Tuning a nanobody against a RES domain protein

The target is a RES domain-containing protein from Sphingomonadaceae, and the binder is a nanobody, numbered sequentially along its chain. All structures and binding effects here come from computation rather than measurement.

Target sequence: MTWTTIRLELARTPAFPNGSAARSYVMRLPIAPDGRIDEQEYRHHPEYATVRRFWPNEPDQHGHLLRTAEGWTLSYAPHDPSFRIEATMIRSGSHLMLIEPDGQALPFEVKAIAA

Starting nanobody: QVQLQESGGGLVQAGGSLRLSCAASGSISVIYNMGWYRQAPGKQRELVAAISREGRTEYANSVKGRFTISRDNAANTVYLQMNSLKPEDTAVYYCNVQAYDTGGYYNKYWGQGTQVTVSS

In silico complex, binder last:
């Protein structure tokens, strides 16, 4: 298990047929050797689980990842988006779905994982 | 630290061309996204063009077909070829990169900006 920095870039959508590297998240999470999130280690140090959001023409946002019954919530002010982390492996090339506050689901590709 | 050095701005007549360059230097491990933003007086900064580490591009609608972004990963340099310039393209152009430094920190970096002025 290692607290790991994870870069996500917007994957292909109808609006962005080639994805968008300008629309990105950088998260820090405890990742087990098998690529799963180590929930026990998260509960030990929930304050280490950070997220930064970079979106064109919008201010950068910084916050924390909060574990909920339904998944992971990105805590900003107000109307926080959430990730649906399905299949639970976080590896380069994997995809994560993010649910924006308006209910829109956006796919993100894991581009880098670093301890 | 990562530093960005921009060049290529200036004054040009409408219909003309300019090529902007921005070289990144310093304690760089990997540069992911590179891009160009612009800000005209009294307006908000807006994305002009972006390019992923793999070379995938994105453009603002107002510049599609006229501007081309490219990058040289070996030189840590991003370029913006600006053709068919219009007075509406007049702005300060800022280079932007998202990079992982050699100290293990991920950050977003900005250049100081270069003025582009398009006269009629």
């Amino acid at each position: 298990m290692t607290w790991t920095t994870i870069r996500l870039e917007l994957a292909r959508t109808p609006a962005f047929p080639n994805g968008s590297a300008a629309r990105s998240y950088v998260m820090r999470l405890p990742i087990a050797p098998d690529g799963r999130i180590d929930e026990q280690e998260y509960r030990h140090h929930p304050e280490y689980a950070t997220v930064r959001r970079f979106w064109p023409n919008e201010p950068d946002q910084h916050g924390h990842l909060l574990r909920t019954a339904e998944g992971w919530t990105l805590s900003y002010a107000p109307h926080d988006p959430s990730f649906r982390i399905e299949a639970t492996m976080i590896r380069s090339g994997s995809h994560l779905m993010l649910i924006e506050p308006d209910g829109q689901a956006l796919p993100f590709e894991v581009k880098a994982i670093a301890a | 630290q990562v530093q960005l050095q921009e060049s290529g701005g200036g004054l040009v007549q409408a219909g003309g061309s300019l090529r902007l360059s921005c070289a990144a230097s310093g304690s760089i491990s990997v540069i992911y996204n590179m891009g160009w933003y612009r800000q005209a007086p009294g307006k908000q900064r807006e994305l002009v063009a972006a390019i992923s580490r793999e070379g995938r591009t994105e453009y603002a609608n107002s510049v599609k077909g006229r501007f081309t972004i490219s990058r040289d990963n070996a030189a840590n340099t991003v370029y913006l070829q600006m053709n068919s310039l219009k007075p509406e393209d007049t702005a300060v152009y800022y280079c932007n990169v998202q990079a992982y430094d050699t100290g293990g920190y991920y950050n977003k970096y900005w250049g100081q900006g270069t003025q582009v002025t398009v006269s009629s």

The nanobody sits across several target strands and their neighbouring loops. Its CDR1 meets the target's Arg7, Ala21 and Ala112, CDR2 pairs with Arg23 and Lys111, and CDR3 spans a surface from Ala114 past Arg7 and Phe54 to Asp60. Framework residue Leu47 rests on the target's Pro56. Each candidate is made from, and compared with, the best design so far, called the template.

1. The binder's Asn33 (CDR1) lies against the target's Ala21, Arg56 (CDR2) grazes Asn18, and Tyr100 (CDR3) rests on Ala114. Does N33F+R56N+Y100F make the binder stick better? Yes, predicted binding improves greatly. Phe33 covers the target's Ala21 and Ala22, Asn56 settles against Asn18, and Phe100 spreads over Thr5, Ala112 and Ala114, although the binder's Gln98 loses some contact. Small target side chains probably leave room for nonpolar rings, but this candidate cannot apportion the credit. All three edits enter the template.

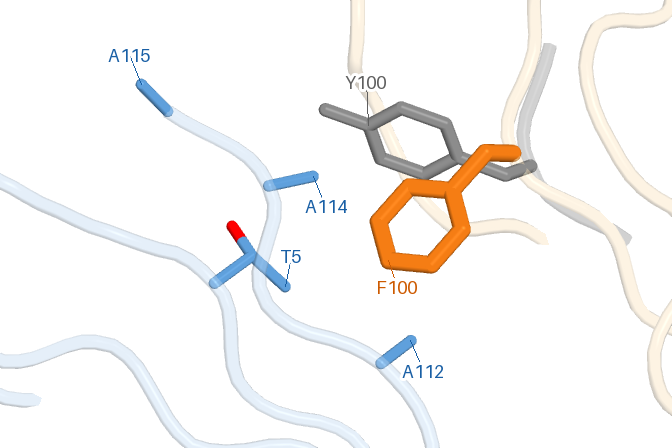
Y100F near the target's Thr5, Ala112 and Ala114, with the old side chain gray, the new one orange and target residues blue. Here and below, any dashes link polar atoms that lie close in one sampled model; the text counts only contacts that most of the models share.

2. In CDR3, Tyr106 hydrogen-bonds to the target's Arg7 and packs against Arg7 and Val26. How does Y106F affect the favourability of binding? It goes up in the prediction. Phe106 gives up that hydrogen bond but keeps the packing and a backbone hydrogen bond to the target's Arg52. The contacts alone do not explain the gain; perhaps the hydroxyl's bond did not repay the cost of shedding water. The edit is kept.

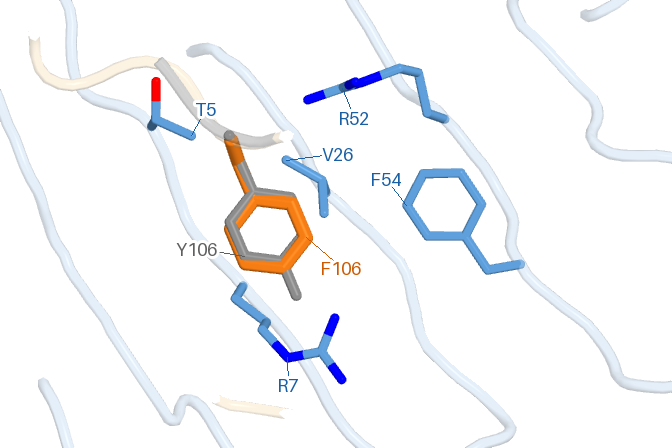
Y106F among the target's Arg7, Val26, Arg52 and Phe54.

3. The binder's Tyr32 (CDR1) packs against the target's Arg7, Lys111 and Ala112. In CDR2, Ser52 skims Ala21, while Glu58 hydrogen-bonds to Ser20 and forms a salt bridge with Arg23. Is Y32F+S52F+E58N a tighter or a looser binder? Much looser, by prediction, with no reliable placement on the target. Crowding at position 52 or the lost charge at 58 could be responsible, but the edits cannot be separated here. The template stands.

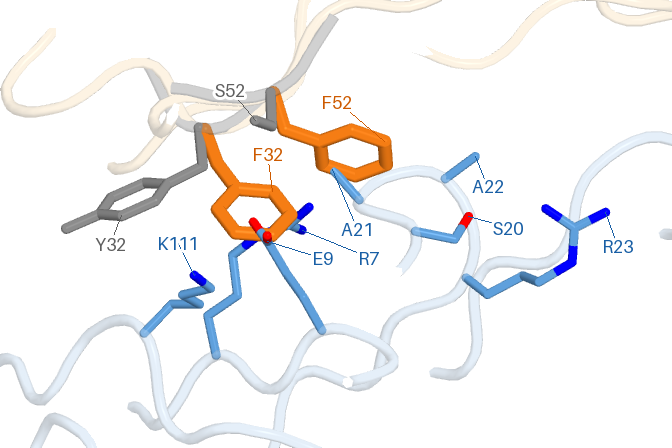
Y32F and S52F, overlaid on the template's pose, near the target's Arg7, Ala21 and Lys111.

4. The binder's Phe33 covers the target's Ala21 and Ala22. Does the nanobody bind better with F33I? No, it is predicted to bind worse. Ile33 touches only Ala21, and two other contacts vanish: the binder's Asn56 with Asn18, and its Gln98 hydrogen bond with Arg7. Being nonpolar seems insufficient here, since a branched chain lacks the ring's reach. Phe33 stays.

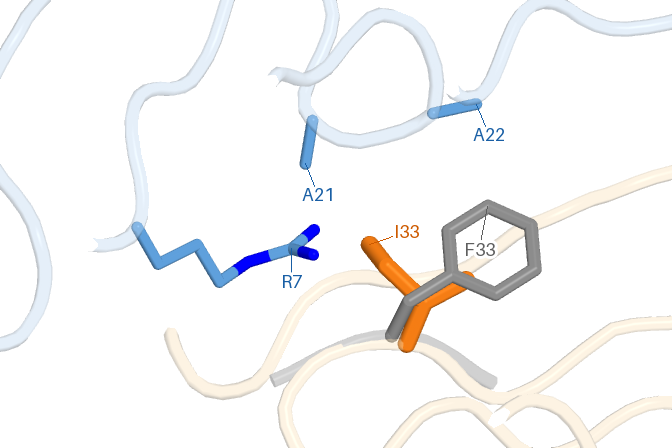
F33I beside the target's Arg7, Ala21 and Ala22.

5. The binder's Tyr32 leans on the target's Arg7, Lys111 and Ala112. Does Y32V damage the interface? No, predicted binding holds about level. Val32 retains only Arg7, but the binder's Phe100 now touches that arginine too, which may offset the loss. The template keeps its tyrosine.

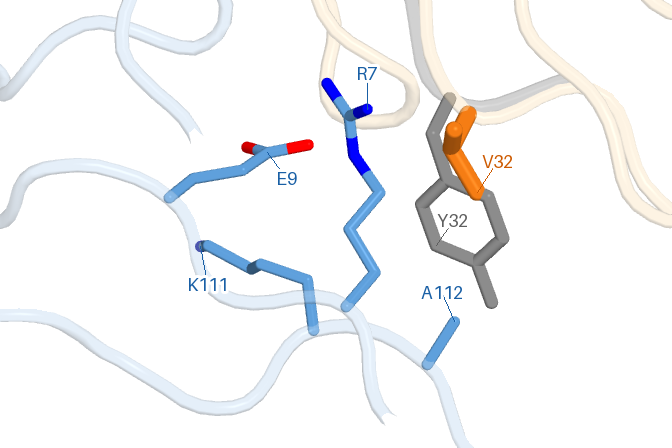
Y32V with the target's Arg7, Lys111 and Ala112.

6. The binder's Glu58 engages the target's Ser20 and Arg23. Would E58L help the nanobody stick? No, it makes predicted binding far worse, and no convincing pose emerges. Leucine can form neither the hydrogen bond nor the salt bridge, so this polar patch appears to need its acidic partner. The lost charge may also have hurt candidate 3. Glu58 remains.

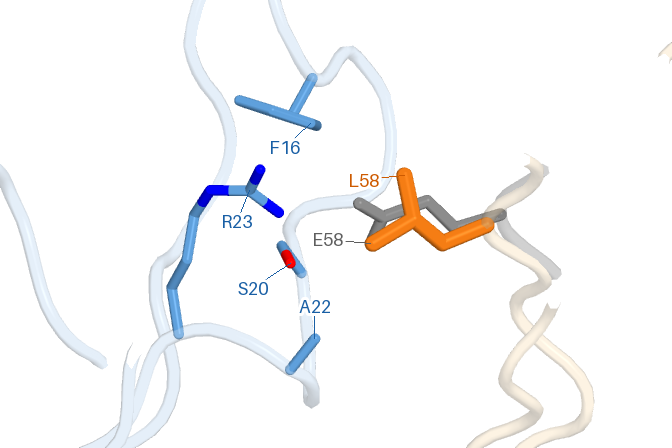
E58L, overlaid on the template's pose, near the target's Ser20 and Arg23.

7. In CDR2, Glu54 forms a salt bridge with the target's Lys111 but sits close to the like-charged Glu9. What does E54M do to the favourability of binding? The computed favourability goes down. Met54 finds no lasting contact with the target, suggesting that the salt bridge is worth more than relief from the nearby repulsion. The edit is dropped.

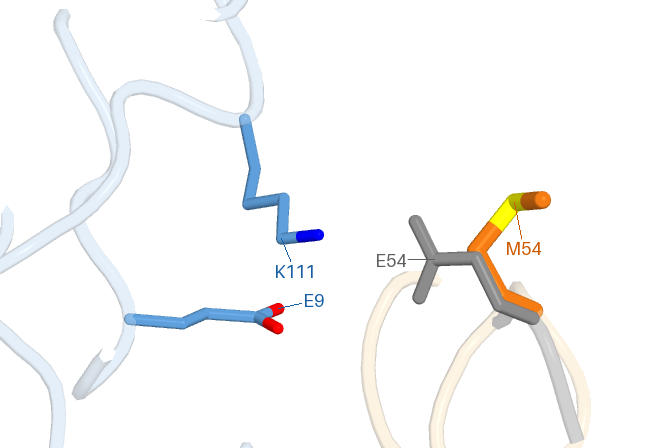
E54M near the target's Glu9 and Lys111.

8. The ring of the binder's Tyr32 meets the target's Arg7, Lys111 and Ala112. Is Y32F alone tighter or looser than the template? Neither; predicted affinity roughly matches. Phe32 touches the same residues, so the hydroxyl seems dispensable, and candidate 3 more likely suffered from its CDR2 edits. The template is unchanged.

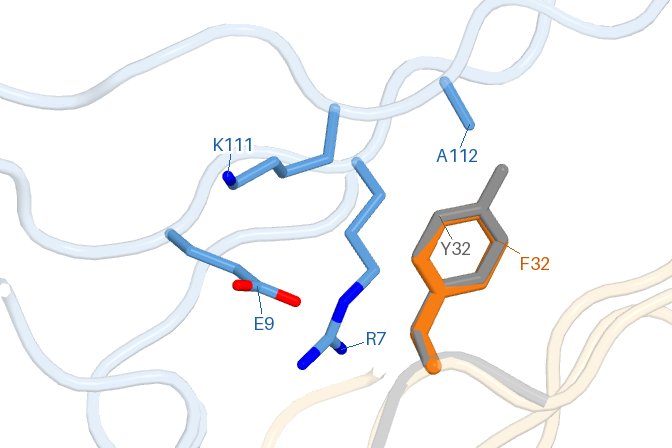
Y32F against the target's Arg7, Lys111 and Ala112.

9. The binder's Phe33 lies over the target's Ala21 and Ala22, Asn56 touches Asn18, and Gln98 (CDR3) hydrogen-bonds to Arg7. Is binding better with F33R+N56L+Q98M? No, it is predicted to be far worse, and the complex cannot be modelled with confidence. Putting a charge over the alanines and removing the glutamine's hydrogen bond are both plausible costs, though neither is isolated. None of these edits is kept.

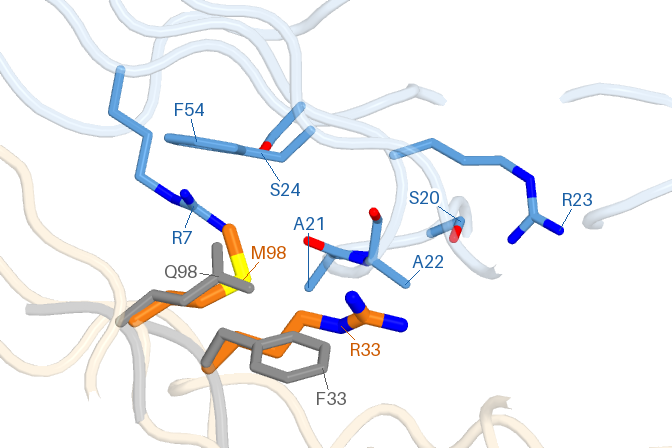
F33R and Q98M, overlaid on the template's pose, near the target's Arg7, Ala21 and Ala22.

10. The binder's Phe33 and Ser52 both border the target's Ala21, while Lys108 (CDR3) packs on Phe54 and forms a salt bridge with Asp60. Does F33W+S52G+K108E harm the interface? Yes, binding is expected to suffer badly, and no dependable pose is found. Glu108 would face an acid with another acid, although the bulkier tryptophan or more flexible glycine could also contribute. The template stays.

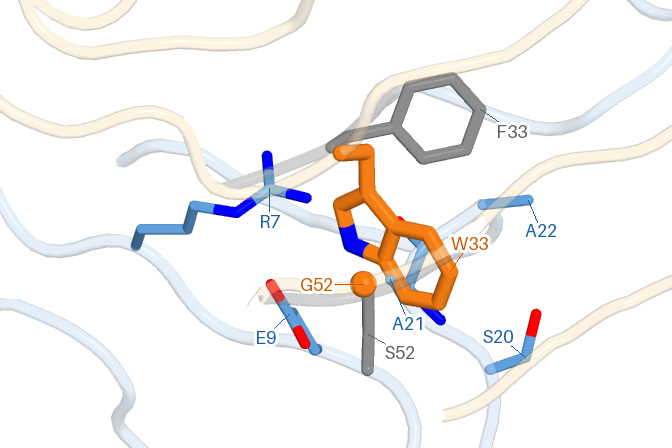
F33W and S52G, overlaid on the template's pose, near the target's Ser20, Ala21 and Ala22.

11. The binder's Tyr32 still rests against the target's Arg7, Lys111 and Ala112. Does Y32L make the binder stick better? Yes, it improves predicted binding. Leu32 holds all three partners, and the binder's Phe100 gains contact with Arg7. Leucine may be long enough to keep what valine lost, yet compact enough to admit Phe100 in a way that neither ring at position 32 does. Leu32 joins the template.

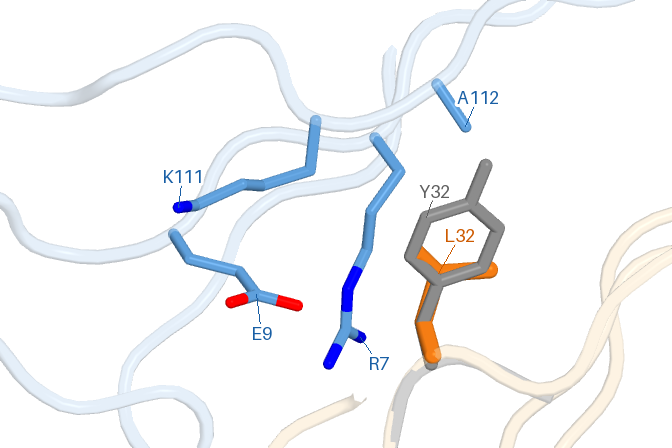
Y32L beside the target's Arg7, Lys111 and Ala112.

12. The binder's Leu32 meets the target's Arg7, Lys111 and Ala112, Phe100 covers Thr5, Arg7, Ala112 and Ala114, and Gly104 (CDR3) brushes Thr5 and Ala114. How does L32F+F100M+G104R affect binding? Its predicted favourability falls. Phe32 misses Lys111, Met100 only grazes Ala114, and Phe106 trades the target's Phe54 for Thr5 and Ala112. New hydrogen bonds, from Arg104 to the target's Ala115 backbone and from Gln98 to Ser24, apparently cannot make up for the lost packing. The edits are set aside together.

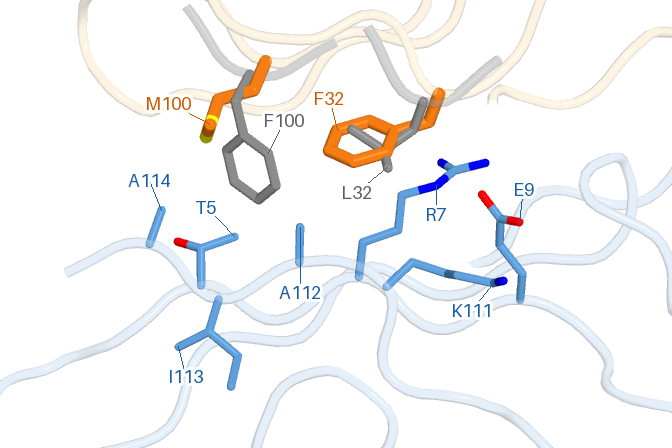
L32F and F100M among the target's Thr5, Arg7, Lys111, Ala112 and Ala114.

13. The binder's Glu54 pairs with the target's Lys111, Asn56 now only skims Asn18, and Phe106 packs against Arg7, Val26 and Phe54. Is E54W+N56K+F106Y tighter or looser? Far looser, according to the prediction. Trp54 packs on the target's Arg7, Lys111 and Ile113, and Lys56 forms salt bridges with Glu9 and Glu109. However, Leu32 loses Lys111 and Ala112, Tyr106 loses Arg7, and Leu47 loses its backbone hydrogen bond to Asn57. The binder seems to shift, so appealing new contacts may come at the expense of the overall fit. The template is retained.

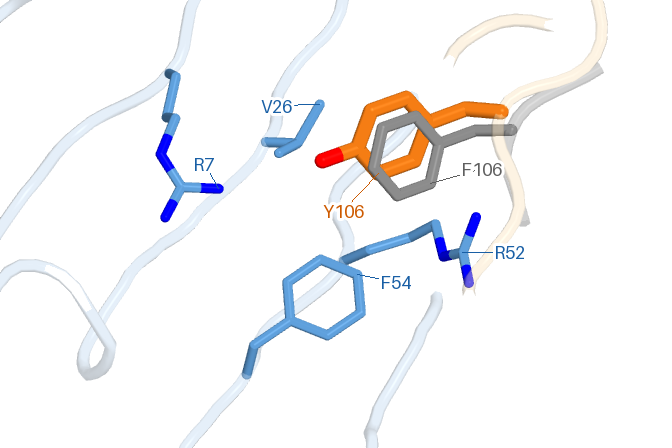
F106Y near the target's Arg7, Val26, Arg52 and Phe54, with the template overlaid on the candidate's pose.

14. The binder's Phe33 spans the target's Ala21 and Ala22. Is binding better with F33N, which restores the starting residue? No, the prediction is much worse. Asn33 reaches only Ala21, while Leu32 loses the target's Lys111 and Phe100 loses Arg7. The ring seems to support neighbouring contacts as well as its own, and probably contributed to candidate 1's gain. Phe33 is kept.

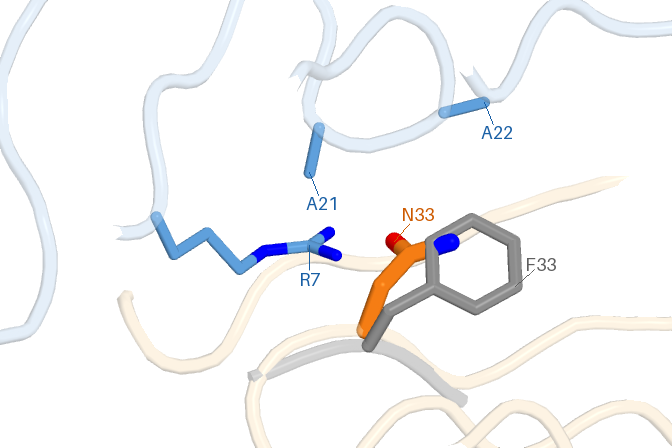
F33N beside the target's Arg7, Ala21 and Ala22.

15. The binder's Ser52 makes only glancing contact with the target's Ala21. Does S52I damage the interface? Yes, predicted binding suffers severely, leaving no trustworthy pose. Light contact need not mean spare room: isoleucine may crowd this spot, as phenylalanine may have in candidate 3. Serine stays.

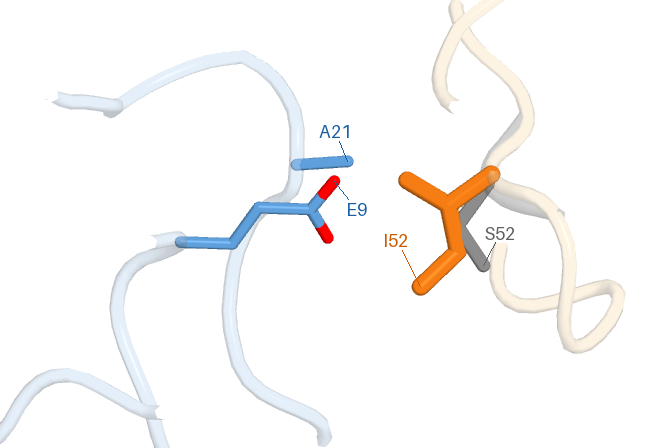
S52I, overlaid on the template's pose, near the target's Glu9 and Ala21.

16. The binder's Glu54 sits near the target's Glu9 and forms its salt bridge with Lys111. Does E54W alone make the binder stick better? No, predicted binding is far worse, and the nanobody's position is uncertain. Like methionine, tryptophan forfeits the salt bridge, and its bulk may add a further penalty. This edit may also account for much of candidate 13's loss. It is not adopted.

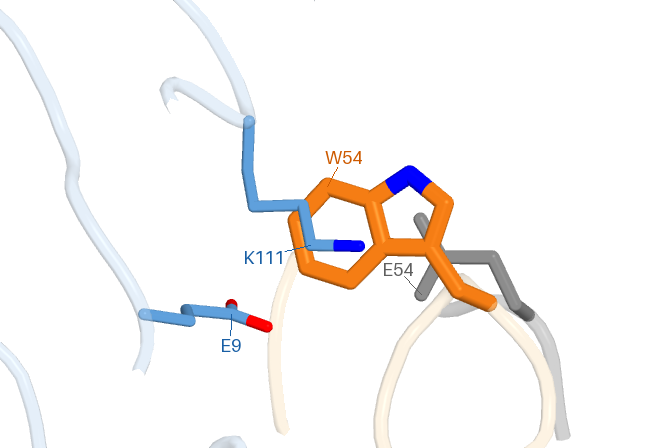
E54W, overlaid on the template's pose, near the target's Glu9 and Lys111.

The best design overall is candidate 11, carrying Y32L+N33F+R56N+Y100F+Y106F. It has a confidently modelled interface and is predicted to bind far better than the starting nanobody.

Final nanobody: QVQLQESGGGLVQAGGSLRLSCAASGSISVILFMGWYRQAPGKQRELVAAISREGNTEYANSVKGRFTISRDNAANTVYLQMNSLKPEDTAVYYCNVQAFDTGGYFNKYWGQGTQVTVSS

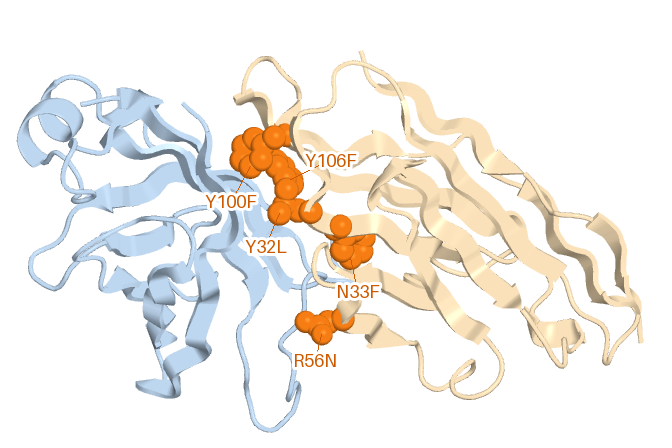
The whole final complex, with the target pale blue, the binder pale orange and side chains that differ from the start as orange spheres.

The predictions favor well-fitted nonpolar side chains around the target's Arg7 and its exposed alanines. On the binder, that means leucine at 32, phenylalanine at 33 over the target's Ala21 and Ala22, and phenylalanine rather than tyrosine at 106. Phe100 also packs broadly, though it is never tested alone.

Around this packing, the predictions favor keeping the binder's Glu54 opposite the target's Lys111 and Glu58 opposite Arg23. The binder's Lys108 pairs with Asp60 and its Gln98 with Arg7, but both are changed only alongside other edits, so their importance is less certain, as is that of Asn56. The changes to avoid are nonpolar replacements for either glutamate, side chains at 33 that cannot cover both alanines, and extra bulk in place of the binder's Ser52.